# Side-chain swaps in a minibinder for a heavy metal sensor kinase

The target is a heavy metal sensor signal transduction histidine kinase from Thermodesulfovibrio, possibly just one domain of it: MKKLIIKWQRLVQNNTTCPRCADTGLEIEKAYIKLKESLKHFNIEVLLEKHELTETEFNKNPLISNLILINDKPLEAWISAETGQSKCCSVCGDEECRTIQFRGNIYEAIPENLIIKASLIAASELIPIDKKSSILTIKNFK

The starting binder has 87 residues: GKKATKEEIEYAELVRKALLNLADPAVDSSEEEFMKAHRFFKHVLEGIKNSKDPKKKEEYKKLFEKFYKEGGDADEYYEKYLKIYKS

Predicted complex (target, then binder):
């Protein structure tokens, strides 16, 4: 069975995280439930891994917080979104925190539908196909 | 190593198409719309893989390709699948 591994990492201090990360946590749980059920029928197992960043890790690179990786590739890369930054909350001090820009919208909390979209694209790459046939199809269609 | 058959490769391509269609960025679909499309793809793909009737398999493939290319009301397409299944 092929595996789709969703890894979410965020800064946690005193059992708290900033509001954008808290909201992303709710969204990723909803996406995970739907993806697990939906992809089971296509012989794909969905795993959710949550990683708590230390303050030291966060201070070295604040943009690794509120980062979703799907099979080791960032969500933004799966959907051709841009990574940006915006002023964070007091939990993060003076640092700016990760945002996603997609189709003209800027997201501080990562919504369920973007997580599902990226995950379905990543899942499609787990399905073995004839690479020679796929290459010829791309060349022949303009 | 074991080689995939032509039929296994063709089926895998349909599964990949279904996943990409569910991910379609042009449609910011509701949870209900997503679940309806998923139901259609799950059933039609099962019919393509497992039906013992070659005529039904061909009708399922045509129905799949039409929904994939044109989109539409997933509940309407599921009803069309059911008509083939029950025929």
């Amino acid at each position: 069975m092929k595996k789709l591994i969703i890894k979410w990492q965020r800064l946690v201090q005193n059992n708290t995280t900033c509001p954008r990360c808290a909201d992303t946590g709710l969204e990723i749980e909803k996406a995970y439930i739907k993806l697990k059920e939906s992809l089971k029928h296509f012989n794909i197992e969905v795993l959710l891994e949550k990683h708590e960043l230390t303050e030291t890790e966060f201070n070295k690179n604040p943009l690794i917080s509120n980062l979703i990786l799907i099979n080791d590739k960032p969500l933004e890369a799966w959907i051709s979104a841009e990574t940006g930054q915006s002023k964070c909350c007091s939990v993060c001090g003076d640092e700016e925190c990760r945002t996603i820009q997609f189709r003209g919208n800027i997201y501080e909390a990562i919504p369920e539908n973007l997580i599902i979209k990226a995950s379905l694209i990543a899942a499609s790459e787990l399905i073995p196909i004839d690479k020679k046939s796929s290459i010829l199809t791309i060349k022949n269609f303009k | 190593g074991k080689k995939a058959t032509k039929e296994e490769i063709e089926y895998a391509e349909l599964v990949r198409k279904a996943l990409l269609n569910l991910a379609d960025p042009a449609v910011d679909s509701s949870e209900e719309e997503f679940m309806k499309a998923h139901r259609f793809f799950k059933h039609v793909l099962e019919g393509i893989k497992n039906s013992k009737d070659p005529k039904k398999k061909e009708e399922y493939k045509k129905l799949f390709e039409k929904f994939y290319k044109e989109g539409g009301d997933a509940d309407e397409y599921y009803e069309k699948y059911l008509k083939i299944y029950k025929s």

The site is mostly helical. Binder helix 1 lies across target Phe42, Leu120, Ser124 and Ile127, while helix 2 runs past target Lys34, Ser38 and His41.

All structures and outcomes here are model predictions, plausible but never verified by measurement. Each mutant is built from and compared with the reference, the best design so far. Swaps are always in the binder.

## 1. Valine 15 to tryptophan

Val15, in helix 1, rests against target Phe42 and Ile127. The predicted outcome of this swap is a large loss of binding. Tryptophan reaches the same partners, but the binder shifts, losing hydrogen bonds to target Lys117 and Ser38. The rigid double ring is probably too bulky.

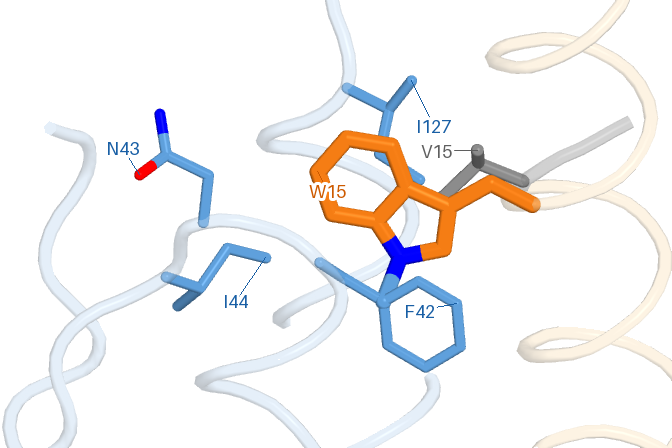
Valine 15 to tryptophan beside target Phe42 and Ile127, with the old side chain gray, the new one orange and target residues blue. Only one of the repeated predictions is pictured each time, with dashes for its possible hydrogen bonds; the discussion ignores those that don't recur across predictions.

## 2. Leucine 19 to glycine

Leu19, in helix 1, sits among target Phe42, Ala123, Ser124 and Ile127. The mutant's predicted affinity falls sharply, and no reliable binding arrangement emerges. Glycine likely leaves this largely hydrophobic pocket empty and may also loosen the helix.

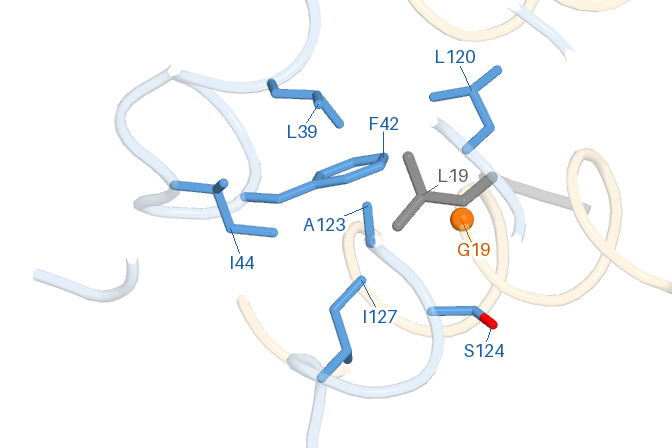
Leucine 19 to glycine amid target Phe42, Ala123, Ser124 and Ile127.

## 3. Alanine 12 to leucine, leucine 22 to alanine

In helix 1, Ala12 grazes target Ile127, Pro128 and Ile129, and Leu22 grazes target Leu120. Together, the swaps appear to strongly disfavor predicted binding. The model cannot place the binder confidently. Crowding at 12 or lost helix support at 22 could be responsible.

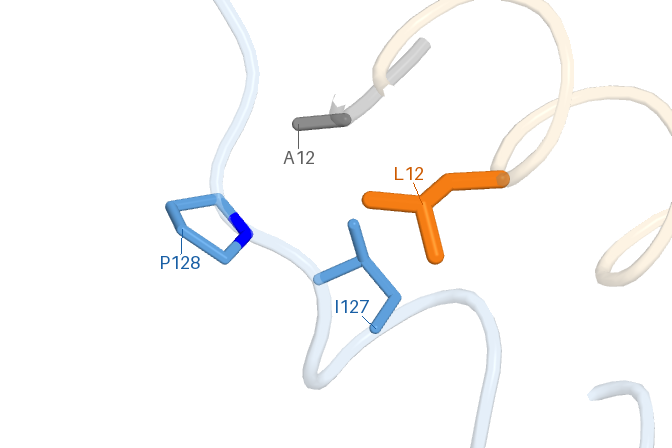
Alanine 12 to leucine, overlaid on the reference's pose, near target Ile127 and Pro128.

## 4. Glutamate 13 to alanine, alanine 23 to valine, lysine 42 to arginine

Binder Glu13 touches target Ile129, and binder Lys42 touches target His41. Binder Ala23 meets target Leu120 and hydrogen-bonds through its backbone to target Lys117. These swaps make for a much worse predicted binder.

Ala13 loses its contact, while Arg42 keeps its partner. Val23 presses on target Lys117, Leu120 and Ile121 without the hydrogen bond. Crowding there is plausible, though not isolated.

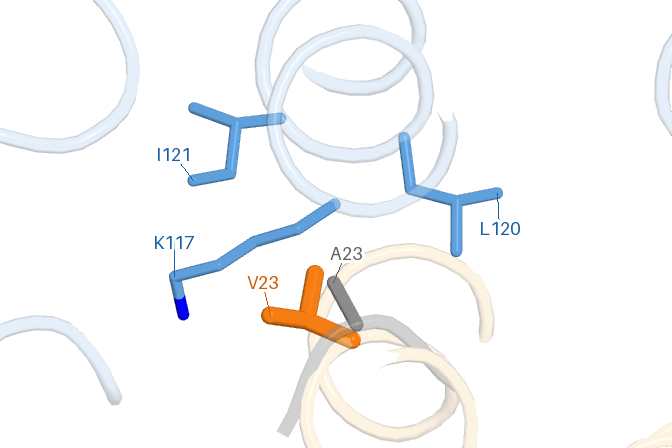
Alanine 23 to valine beside target Lys117, Leu120 and Ile121.

## 5. Alanine 23 to tyrosine, alanine 26 to glutamate, histidine 38 to glutamate

Binder Ala23 faces target Lys117 and Leu120, while Ala26 has no regular partner. His38, in helix 2, touches target Ser38 and His41, hydrogen-bonding to the serine's backbone. The computed outcome is a severe loss of binding, with no dependable pose. Tyrosine may overfill position 23, but either glutamate could contribute.

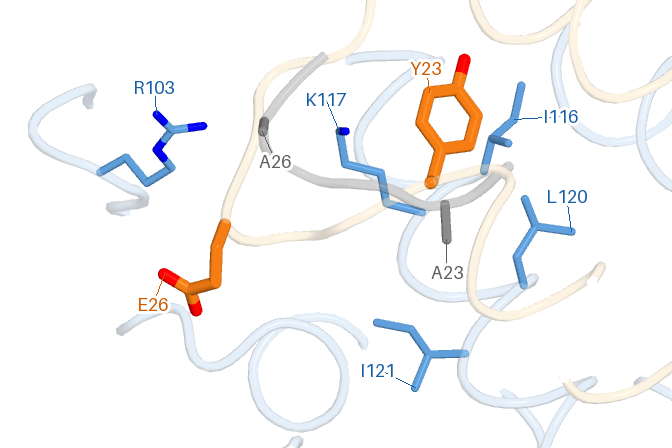
Alanine 23 to tyrosine and alanine 26 to glutamate near target Ile116, Lys117 and Leu120.

## 6. Glutamate 13 to arginine, leucine 19 to isoleucine, lysine 42 to methionine

Binder Glu13 and Lys42 touch target Ile129 and His41, respectively, and Leu19 fills the pocket beside target Phe42. Predicted affinity decreases greatly.

Arg13 and Met42 keep those partners. Ile19 trades target Ala123 for Leu120, and binder Ala23 loses its hydrogen bond. Isoleucine branches nearer the backbone and may fit the pocket poorly, although the other swaps cannot be excluded.

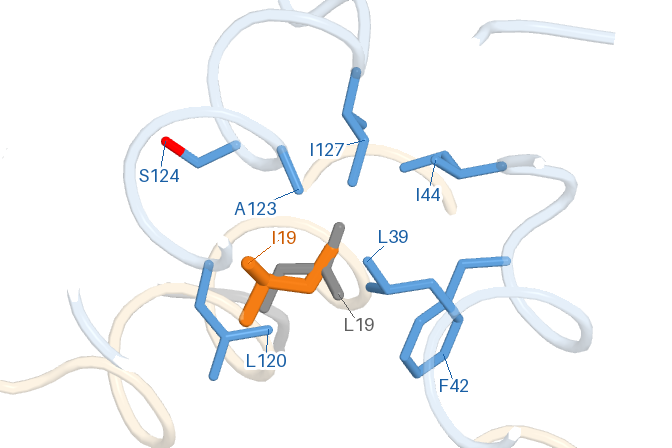
Leucine 19 to isoleucine among target Phe42, Leu120, Ala123 and Ile127.

## 7. Glutamate 13 to leucine, arginine 16 to lysine, lysine 42 to arginine

Binder Glu13 contacts target Ile129, Arg16 lies along target Ser124, Ile127 and Ile129, and Lys42 meets target His41. As a group, the swaps appear to favor binding in the model, and this mutant becomes the reference.

Leu13 only brushes its partner, and Arg42 retains its own. Lys16 adds a hydrogen bond to the backbone of target Ser124 and a salt bridge to target Glu125. These may help, but no swap is tested separately.

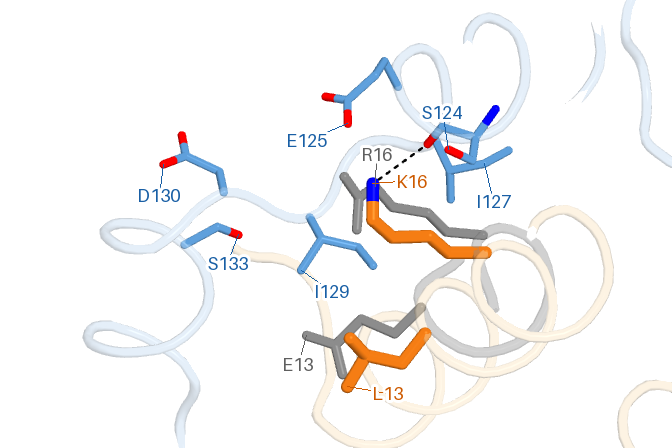
Arginine 16 to lysine and glutamate 13 to leucine near target Ser124, Glu125 and Ile129.

## 8. Lysine 62 to glutamate

Lys62, in helix 3, has no lasting target contact. The swap makes for a better predicted binder and is carried forward. Glu62 is equally detached, so contacts do not explain the gain. Reduced positive charge might suit this lysine-rich target.

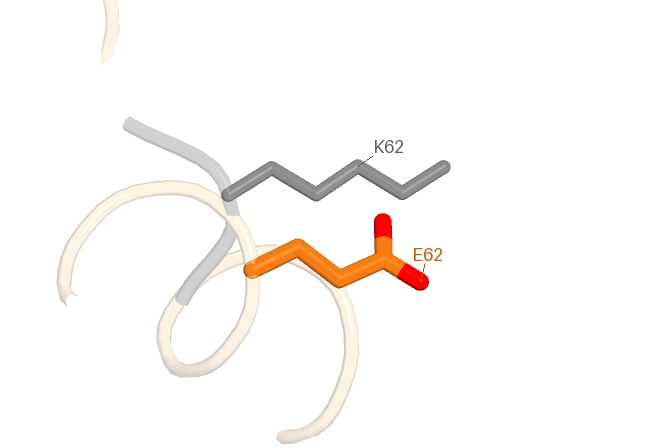
Lysine 62 to glutamate, with no target residue close enough to draw.

## 9. Valine 15 to isoleucine

Binder Val15 still rests on target Phe42 and Ile127. The modelled outcome is a loss of binding. Isoleucine keeps both partners, but binder Asp24 loses a backbone hydrogen bond to target Lys117, and binder His38 leaves target His41. Even a little more branched bulk may disturb the fit.

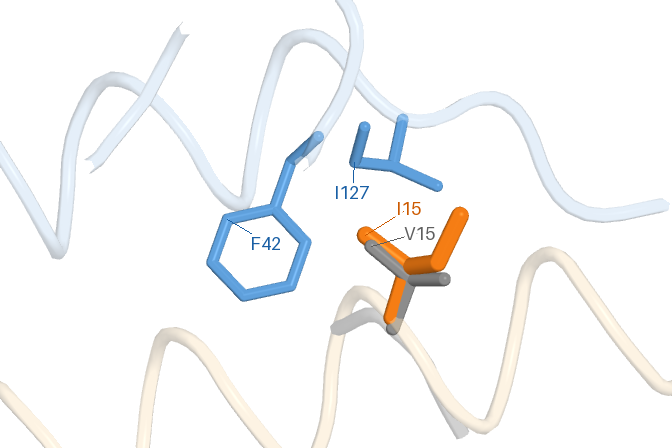
Valine 15 to isoleucine against target Phe42 and Ile127.

## 10. Alanine 12 to serine, aspartate 24 to serine, glutamate 31 to leucine

Binder Ala12 skims target residues 127 to 129, Asp24 makes its backbone hydrogen bond to target Lys117, and Glu31 forms a salt bridge with target Lys34. Expected affinity drops steeply, and the binder's placement becomes uncertain. Removing two acids near target lysines may be costly, though Ser12 could also matter.

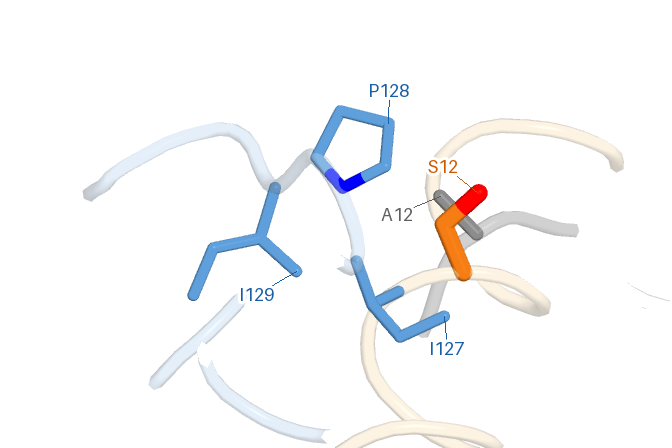
Alanine 12 to serine beside target Ile127, Pro128 and Ile129.

## 11. Glutamate 10 to lysine, tyrosine 68 to glutamate

Neither Glu10 in helix 1 nor Tyr68 in helix 3 steadily touches the target. The pair appears binding-neutral in the prediction, so the reference stands. Both replacements also stay clear of the target, which probably explains the tolerance.

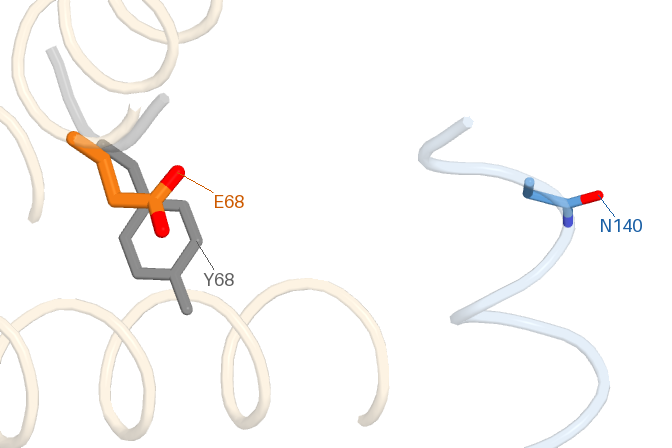
Tyrosine 68 to glutamate near target Asn140.

## 12. Leucine 13 to glutamate, proline 25 to valine

In helix 1, Leu13 lightly touches target Ile129 and Leu136, while Pro25 has no consistent partner. The swaps make for a better predicted binder, which becomes the reference.

Neither new residue holds a target contact. Nearby, binder Ala23 and Asp24 exchange their backbone hydrogen bonds to target Lys117 for packing and a salt bridge, respectively. Binder Ala26 moves from that lysine to target Ile116. Removing proline may let this segment resettle, but the restored Glu13 could share the credit.

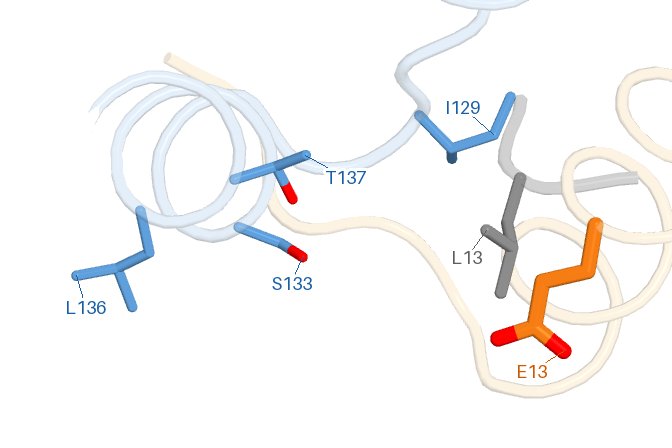
Leucine 13 to glutamate near target Ile129 and Leu136.

## 13. Glutamate 8 to aspartate, leucine 45 to valine

Binder Glu8 brushes target Ile129, and Leu45, in helix 2, leans on target Phe42. The predicted outcome is no real change, and the reference stays. Asp8 loses touch, but Val45 still reaches the ring, so a smaller hydrophobic residue seems sufficient.

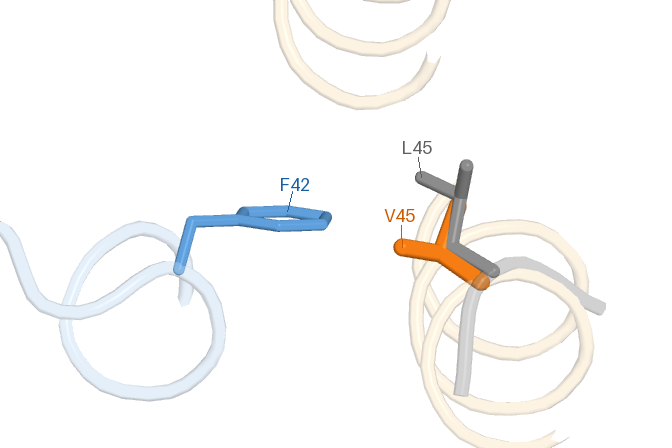
Leucine 45 to valine beside target Phe42.

## 14. Threonine 5 to serine, valine 15 to lysine, glutamate 31 to proline

Binder Thr5 lies in a loop with no steady partner, Val15 contacts target Phe42 and Ile127, and Glu31 pairs with target Lys34. Computed affinity is maintained, and the swaps are not kept.

Pro31 gives up the salt bridge, suggesting it is dispensable here. Lys15 keeps both hydrophobic partners, and binder Ala18 now reaches target Phe42. Lysine's slender, flexible chain may adapt where tryptophan and isoleucine cannot.

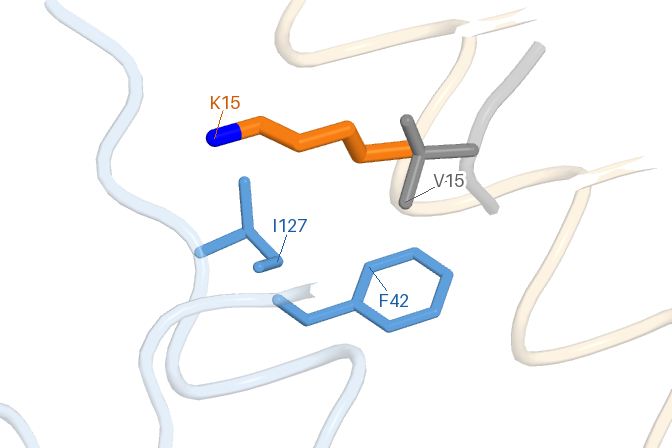
Valine 15 to lysine against target Phe42 and Ile127.

## 15. Lysine 16 to tyrosine

In the current reference, binder Lys16 packs only against target Ser124. Taken on its own, the swap appears neutral for predicted binding and is not adopted. Tyrosine also reaches target Ile129 and Leu136, and the binder shifts. Extra contact at this edge evidently need not help.

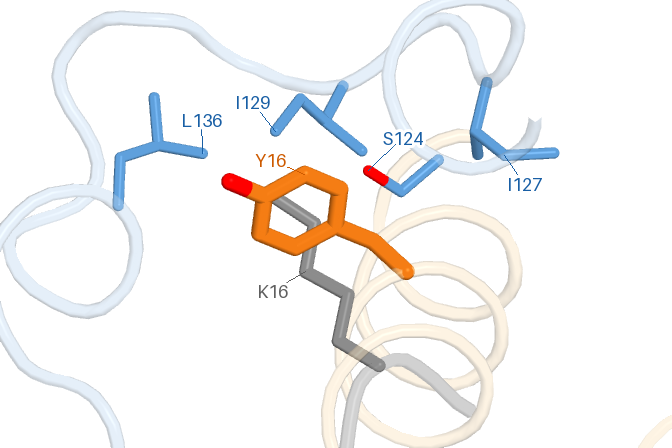
Lysine 16 to tyrosine near target Ser124, Ile129 and Leu136.

## 16. Glutamate 8 to methionine, isoleucine 9 to tyrosine, alanine 26 to serine

Binder Glu8 and Ile9 graze target Ile129, and Ala26 touches target Ile116. These swaps make for an essentially unchanged predicted binder, leaving the reference in place.

Met8 has no steady contact, Tyr9 covers target Pro128, Ile129 and Asp130, and Ser26 adds a hydrogen bond to the backbone of target Asn113. Binder Val27 loses target Leu114, possibly offsetting these additions.

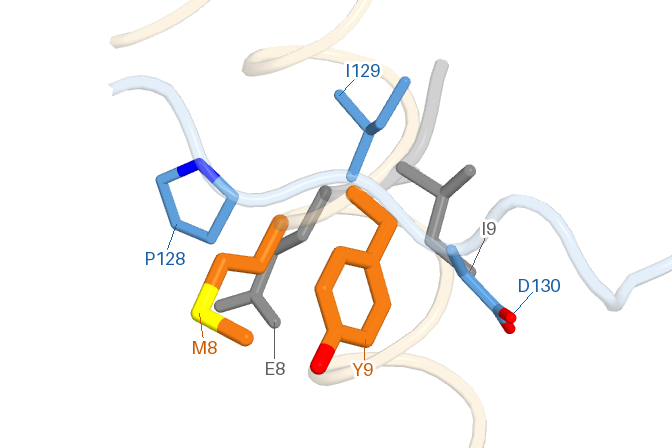
Isoleucine 9 to tyrosine and glutamate 8 to methionine near target Pro128, Ile129 and Asp130.

## 17. Histidine 38 to tyrosine, arginine 42 to tyrosine

Binder His38 hydrogen-bonds to the backbone of target Ser38, and binder Arg42 lies against target His41. The expected outcome is little change in binding, so the reference remains. The tyrosines preserve both interactions, suggesting that another polar ring can replace histidine.

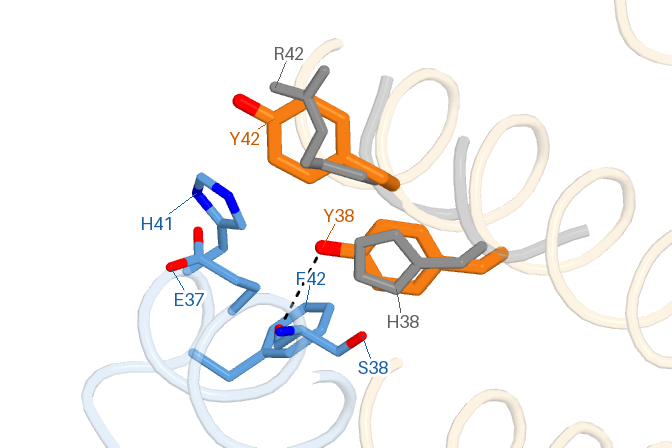
Histidine 38 and arginine 42 to tyrosine beside target Ser38 and His41.

## 18. Alanine 4 to phenylalanine, arginine 42 to methionine

Binder Ala4, in a loop, touches target Ile129, and Arg42 touches target His41. Predicted affinity holds level, and neither swap is retained. Phe4 moves to target Pro128, while Met42 contacts target His41 and Phe42. Binder position 42 seems to supply packing more than charge.

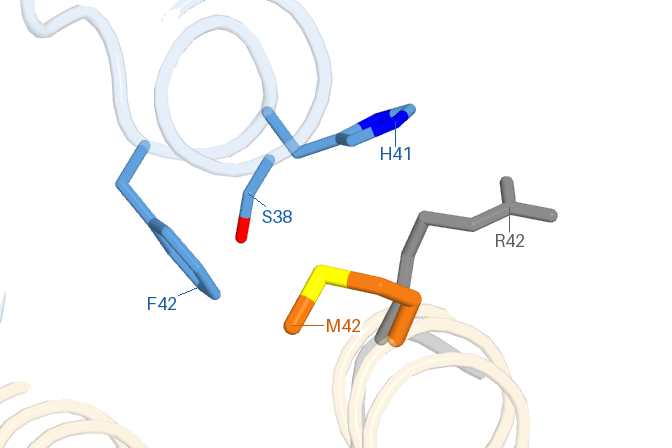
Arginine 42 to methionine near target His41 and Phe42.

## 19. Leucine 20 to threonine, phenylalanine 34 to isoleucine, histidine 38 to serine

Binder Leu20 contacts target Ile121 and Ser124, Phe34 covers target Ile116 and Leu120, and His38 bonds to target Ser38. Together, the swaps appear to strongly disfavor modelled binding.

Thr20 scarcely reaches target Ser124 and Ile34 loses its partners, although binder Ser38 still makes a hydrogen bond. The pose shifts and binder Asp24 loses its salt bridge. Shrinking three side chains probably removes too much packing, but their shares are unknown.

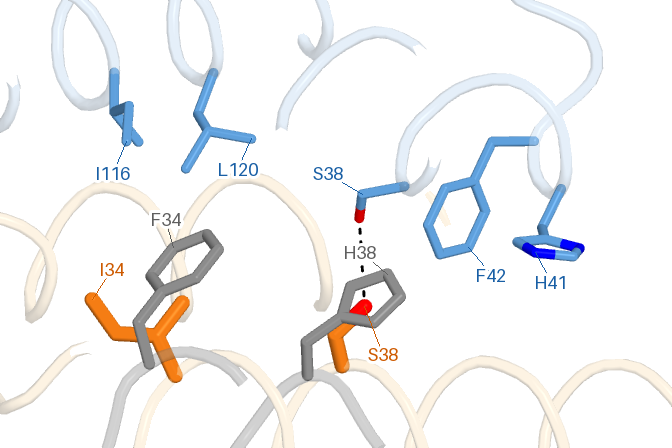
Histidine 38 to serine and phenylalanine 34 to isoleucine near target Ser38, Ile116 and Leu120.

## What this target wants

The best design is mutant 12: GKKATKEEIEYAELVKKALLNLADVAVDSSEEEFMKAHRFFRHVLEGIKNSKDPKKKEEYKELFEKFYKEGGDADEYYEKYLKIYKS

It retains arginine 16 to lysine, proline 25 to valine, lysine 42 to arginine and lysine 62 to glutamate. Its predicted binding is far better than the starting binder's, with a confidently modelled interface.

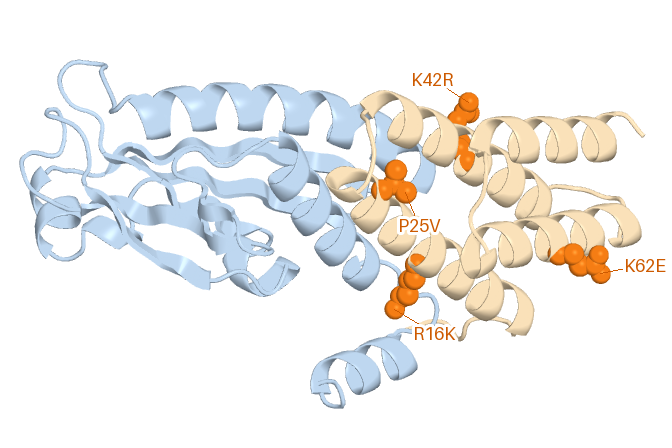
The final complex, with the target pale blue, the binder pale orange and side chains that differ from the start as orange spheres.

The predictions favor a closely fitted hydrophobic center, with binder Leu19 and Val15 against target Phe42 and Ile127. Evidence from combined swaps also supports keeping Leu20 against target Ile121, Phe34 over target Ile116 and Leu120, and small alanines at 12 and 23.

Around this center, they favor a hydrogen-bonding ring at binder position 38, a long side chain at 42 and a hydrophobic one at 45. In the best design, binder Asp24, Asp28 and Glu31 pair with target Lys117, Arg103 and Lys34, respectively, though the last pairing seems optional. Glutamate is preferred to lysine at 62, and valine may suit 25 better than proline.

The predictions argue against emptying position 19, adding rigid or branched bulk at 15, or shrinking 20, 34 and 38 together. Extra contacts near target Ile129 bring no clear predicted benefit.